Student: The target is a SAM-dependent methyltransferase from Thioalkalivibrio.

Target sequence: MSGGFPDHFSAVANAYARHRPDYPAELFDWLAAHTPHHERAWDCASGNGQAARGLAPHFSQVFATDAAPSLLATLPDHSGIDRVACAAEACALADGSVDLACVAQAAHWFRHPEFHDEVARVLRPGGLLAIWGYGVLRAEDPALDHLLIDFHDTTLAPWWPEERQHIRNHYRDLPFPWPEIEAPEFRITREWDRATLLGYLGTWSAIRRARAAGQDPLAALAPALQALWSNPSMPARVHWPIFLRAGLRP

Starting minibinder: MEKYEHPLGYLFKKKEDAEKVKKELDKVYPDIPFRIAPIFRNKNTYYLLYSSHPEIIYEFIKKLE

Computed backbone of the complex, before any changes:
């Protein structure tokens, strides 16, 4: 009987889903407050559906789109969310049909002139475009924070892909099609034990690239982490700053 | 054919049915792009036939019935 070897693609997707933090409710409250109508929201490049789930309490319908049909097929159903396989630059949405368009953690992948044209087509006048990502994990404990930032910035420096630059610049180097409105600073906050933190770090693309080259920087981090975090079940408060750009369609 | 109205157009259970209707729409409205996308809901895959003007799809399908 053939063993149930995990499909590498499916196993990576499942690990990614288990460790991704949810966005704070305050972000979606703010988005709804700055969106004049609440009938339809577009979660573009929805991925694991985090943003779509956060939008669902605020809008009568959410369209979660992604170019990857196999990814969308793996996600749980939600009565307020339709999952549609299409490209951001040629989406399955009618002219003037949405009140909010959002992109979470994905805007750096788009062909921006075509994406901006599509957003302008589907958003109603006065609708909101919101683009955000989250930065590098930070810890409340200063020693842990220093260890994690040094790991990210120094140890992993050779392994980060070049495309990560847009996230480092908080998407400020990406074009935005309309005047922006001021948004508050939001953050994702979690209380994690040591194993959960290590699992999250293991999902970083730099770790995957290092392992493909025969190196394991995460294993090299573990003794220093254990020294700072001797009780592995004691939770540490960690957070990710959210950088949000938003503007109203004229 | 098993089909359902949708805010963006029409859902078909079978891709072939969506393609048949799209082919007829393309003949009648050659200047309007109609497209088909997989859509996932209620543990099913459907095929959404959609346009920038979904009302055209609704009216066309009424005429077929």
């Amino acid at each position: 009987m053939s063993g149930g070897f995990p499909d590498h693609f499916s196993a990576v997707a499942n690990a990614y889903a288990r460790h991704r933090p949810d966005y704070p409710a305050e972000l979606f409250d703010w988005l709804a407050a700055h969106t004049p109508h609440h009938e339809r929201a577009w979660d573009c490049a929805s991925g694991n559906g985090q943003a779509a789930r956060g939008l669902a309490p605020h809008f009568s319908q959410v369209f979660a789109t992604d170019a990857a049909p196999s990814l969308l097929a793996t996600l749980p159903d939600h009565s307020g969310i339709d999952r549609v396989a299409c490209a951001a630059e040629a989406c399955a949405l009618a002219d003037g049909s949405v009140d909010l368009a959002c992109v979470a953690q994905a805007a750096h992948w788009f062909r921006h002139p075509e994406f901006h044209d599509e957003v302008a087509r589907v958003l109603r006048p006065g609708g909101l475009l919101a683009i955000w990502g989250y930065g590098v994990l930070r810890a409340e404990d200063p020693a842990l924070d220093h260890l994690l930032i040094d790991f990210h910035d120094t140890t992993l420096a050779p392994w980060w892909p070049e495309e990560r630059q847009h996230i480092r610049n908080h998407y400020r180097d990406l074009p935005f099609p309309w005047p922006e409105i001021e948004a508050p600073e939001f953050r994702i906050t979690r209380e994690w034990d040591r194993a959960t933190l290590l699992g999250y770090l293991g999902t970083w693309s730099a770790i995957r690239r290092a392992r493909a080259a025969g190196q394991d920087p995460l294993a090299a981090l573990a003794p220093a982490l254990q020294a700072l975090w001797s009780n592995p079940s004691m939770p540490a408060r960690v957070h990710w700053p959210i950088f949000l750009r938003a503007g109203l369609r004229p | 054919m098993e089909k359902y109205e949708h805010p963006l157009g029409y859902l078909f259970k079978k891709k072939e049915d969506a393609e048949k209707v799209k082919k007829e729409l393309d003949k009648v409205y050659p200047d309007i792009p109609f497209r088909i996308a997989p859509i996932f809901r209620n543990k099913n895959t459907y095929y959404l036939l959609y346009s920038s003007h979904p009302e055209i799809i609704y009216e066309f399908i009424k005429k077929l019935e």

All structures and mutation effects here are computed predictions, not measurements.

The first mutant carries F40R, in strand 3 of a binder with no reliable pose to read contacts from. Is binding gained or reduced?

Tutor: Predicted binding is reduced, so the starting design remains the incumbent. The mutant also lacks a reliable pose, so contacts cannot explain why.

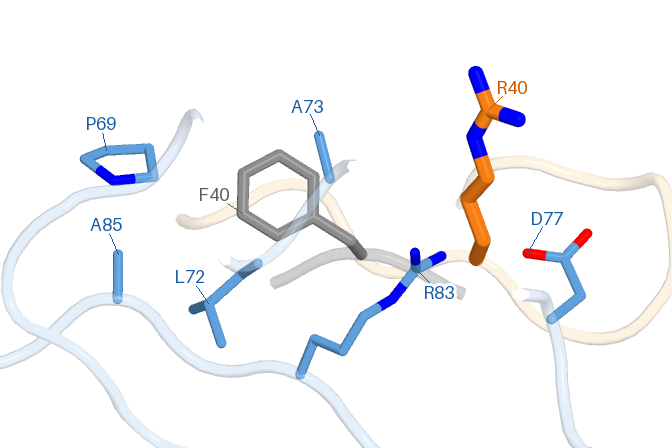
Binder F40R, old side chain gray and new orange, with target P69, L72, A73, D77, R83 and A85 in blue. Throughout, dashed lines are the polar contacts of just the one model drawn; the description keeps to bonds found in a majority of the models.

Student: How does L8E, at a binder loop position with no known partners, affect the bound state?

Tutor: The modelled bound state is essentially unaltered. Placement is still uncertain, and L8 stays.

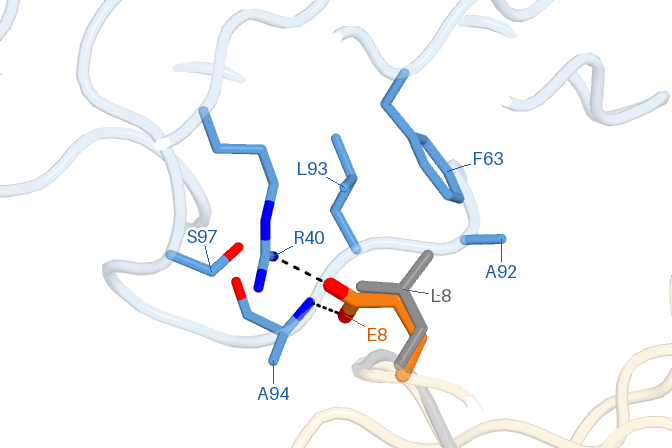
L8E with target R40, F63, A92, L93, A94 and S97.

Student: True or false: I39G, in the still unplaced binder's strand 3, strengthens binding.

Tutor: False; predicted binding weakens. Glycine may loosen the strand, though there is no trustworthy pose to consult.

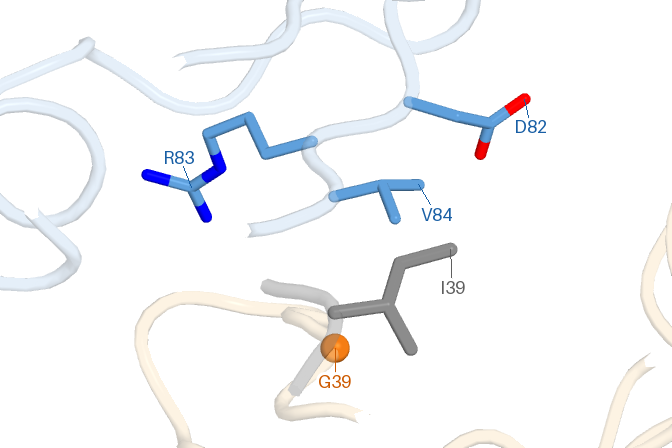
I39G with target D82, R83 and V84.

Student: Back at binder F40, its contacts still unknown, does F40Y gain or lose affinity?

Tutor: It loses predicted affinity. Tyrosine adds only a hydroxyl, so, taken with arginine, it suggests that a polar tip is unwelcome here. The pose remains unresolved.

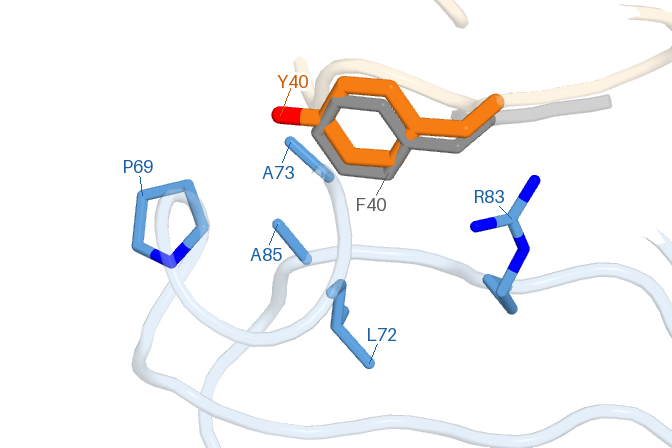
F40Y with target P69, L72, A73, R83 and A85.

Student: Binder Y50, in strand 4, has no defined contacts either. Does Y50M make a weaker binder?

Tutor: A stronger one, by prediction, and it becomes the incumbent. A credible pose emerges, with M50 against target A92. A slimmer, flexible side chain probably fits there more easily than a ring.

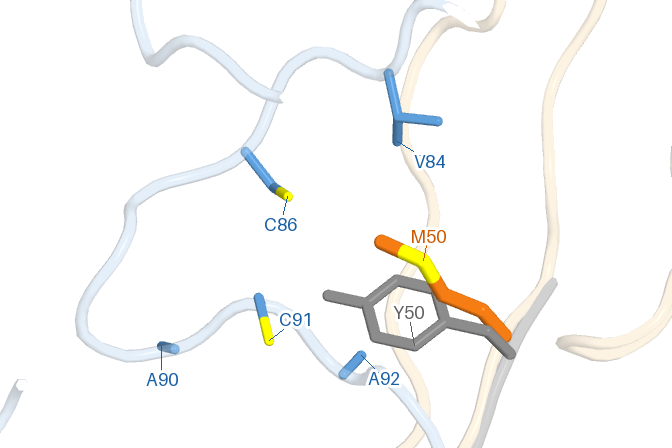
Y50M with target V84, C86, A90, C91 and A92.

Student: Binder loop residue S52 only grazes target A92 through D95 and R121. Is it correct that S52R outperforms the incumbent?

Tutor: No, predicted performance is on par, so S52 stays. R52 rests on target D95, while binder R35 forms a salt bridge with D95 but nears the like-charged target R121. Contacts with target D77, L93 and A94 are lost, so gains and losses may cancel.

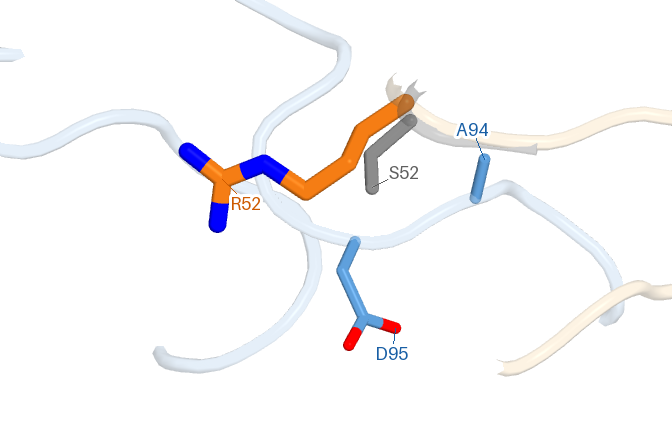
S52R with target A94 and D95, the old binder overlaid on the new pose.

Student: Binder I39 now lies against target D82 and V84. Is binding gained or reduced with I39Y?

Tutor: Gained, the prediction says, and Y39 is carried forward. It keeps both contacts and hydrogen-bonds to D82, while binder F40 reaches target A85 and binder R41 bonds to target I81's backbone. Given the glycine result, this position seems to reward bulk, with a polar tip suiting the aspartate.

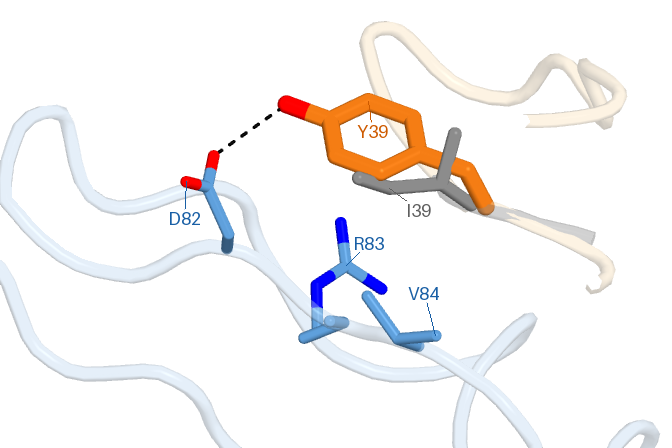
I39Y with target D82, R83 and V84.

Student: Binder F40 nestles among target P69, L72, A73, R83 and A85, pairing backbones with R83. How does F40V affect the bound state?

Tutor: The modelled bound state is greatly destabilised, and no dependable pose survives. Valine is hydrophobic but probably too short to fill this largely nonpolar patch.

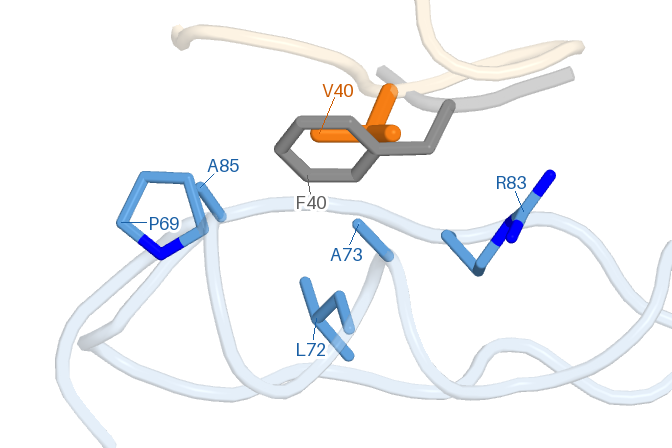
F40V with target P69, L72, A73, R83 and A85.

Student: Binder loop residue P7 just brushes the target's R40. True or false: P7V strengthens binding.

Tutor: True, predicted binding improves, and V7 joins the incumbent. It only skims target R40, Q61 and F63, which explains little. Binder L48 now meets target V84, so removing proline may help indirectly, by letting the binder settle.

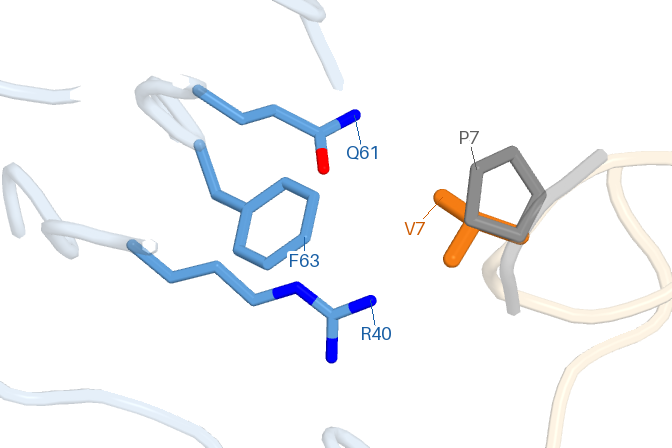
P7V with target R40, Q61 and F63.

Student: Binder R41, in strand 3, forms a salt bridge with target D82 and hydrogen-bonds to the backbones of target H78 and I81. Does R41S gain or lose affinity?

Tutor: It loses a great deal of predicted affinity. Serine hardly reaches target D77 and R83, and presumably lacks the length and charge to replace arginine's bonds.

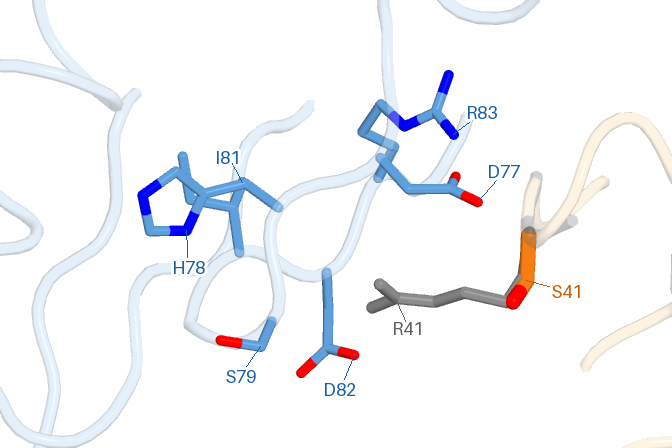
R41S with target D77, H78, S79, I81, D82 and R83.

Student: Binder loop residue N42 makes a backbone hydrogen bond to target D77. Does N42Y make a weaker binder?

Tutor: Yes, it is predicted to be weaker. That bond persists, but binder R41 loses its bond to target H78's backbone. Perhaps the ring disturbs its neighbour.

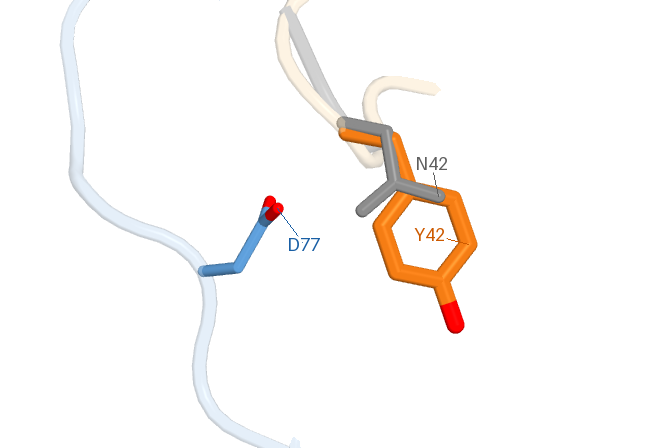
N42Y with target D77.

Student: Next along the loop, K43 has only glancing contact with target D77. Does K43G outperform the incumbent?

Tutor: It does in the prediction, and G43 is kept. Contact with D77 remains marginal, but the pose shifts: binder Y4 and H6 meet target F63, and H6 also meets target R40. Meanwhile H6 loses a bond to target D82, and binder L8 leaves target F63 and L93. Glycine's flexibility may permit this rearrangement.

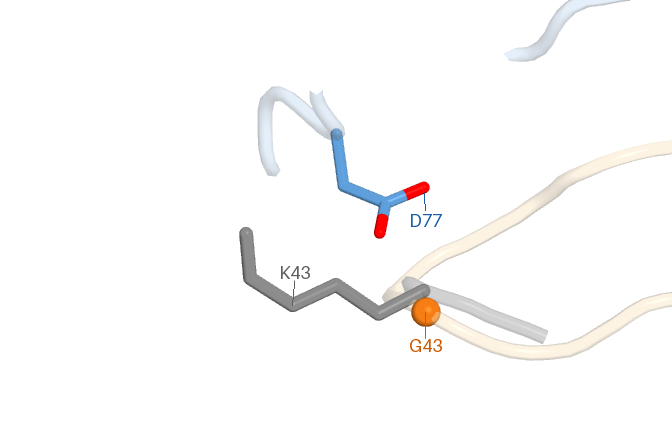
K43G with target D77, the old binder overlaid on the new pose.

Student: Binder R41 now leans on target D82, retaining its salt bridge. Is binding gained or reduced with R41L?

Tutor: Sharply reduced, as modelled. Leucine merely grazes target D77 and R83, and contacts elsewhere with target F63 and P69 go. Since both serine and leucine fall far short, arginine's charge and reach probably matter more than bulk.

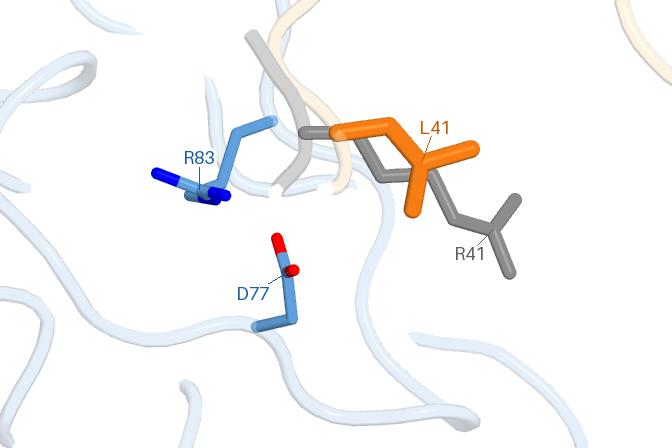
R41L with target D77 and R83, the old binder overlaid on the new pose.

Student: Binder loop residue H6 sits against target R40 and F63 and pairs backbones with target A94. What does H6V do to the bound state?

Tutor: It strongly destabilises the computed complex. Valine finds no lasting contact, and the pose shifts. Binder L8 regains target F63 and L93 but loses its packing and backbone bond with target A92. Histidine's flat ring may help seat this loop.

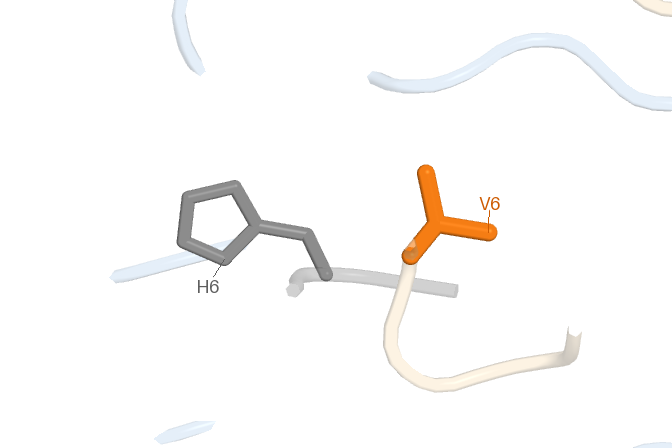
H6V, the old binder overlaid on the new pose, with no target residue close enough to draw.

Student: Binder R35, in strand 3, scarcely meets target A90; F40 contacts target L72, A73 and R83; and M50 rests on target A92. True or false: R35M, F40W and M50S together strengthen binding.

Tutor: True, predicted binding improves, and all three are kept. M35 lies against target C91 and A92. W40 retains phenylalanine's contacts and adds target P69 and A85, while S50 touches A92 and hydrogen-bonds to its backbone.

The pose shifts too: binder L8 returns to target F63 and L93, and G43's backbone bonds to target D77, while binder H6 releases target R40 and A94. Broader nonpolar packing and the new hydrogen bonds plausibly help, but no single mutation can take the credit.

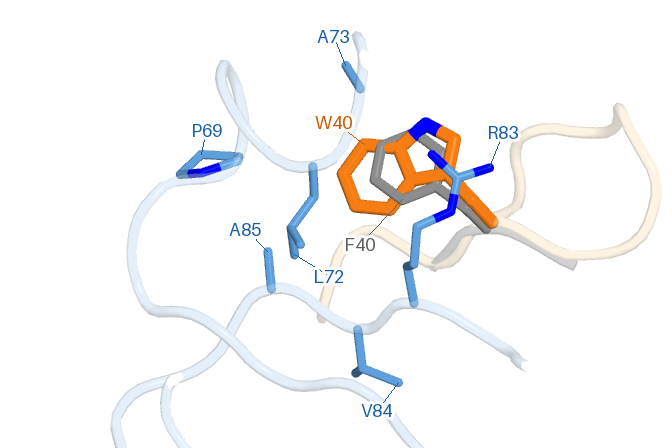
F40W with target P69, L72, A73, R83, V84 and A85.

Student: Which design is best overall?

Tutor: That last mutant, carrying P7V, R35M, I39Y, F40W, K43G and Y50S relative to the start. Its predicted binding is far better than the starting design's, and its interface is modelled with confidence.

Final sequence: MEKYEHVLGYLFKKKEDAEKVKKELDKVYPDIPFMIAPYWRNGNTYYLLSSSHPEIIYEFIKKLE

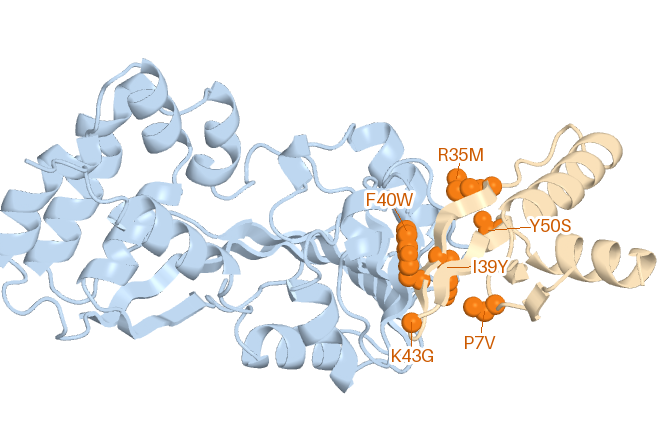
The final complex, target pale blue and binder pale orange, with side chains that differ from the start as orange spheres.

Student: What does this target want from a binder?

Tutor: The predictions favor an interface built on strand 3, with binder P38 and W40 pairing backbones with target A85 and R83. They favor tyrosine at 39 against target D82 and V84, a large, mostly nonpolar aromatic at 40 for the patch around target L72, and arginine at 41 for the salt bridge with D82.

Around that core, they favor histidine at 6 beside target F63, valine over proline at 7, and glycine at 43. Methionine at 35 and serine at 50 appear to suit target A92, though they are only tested together with W40. Binder L8 covers target F63, L93 and A94, and binder S52 hydrogen-bonds to target D95 and R121.

The predictions argue against glycine at 39, a small or polar-tipped residue at 40, tyrosine at 42 or 50, and especially shrinking the ring at 40 to valine or giving up R41 or H6.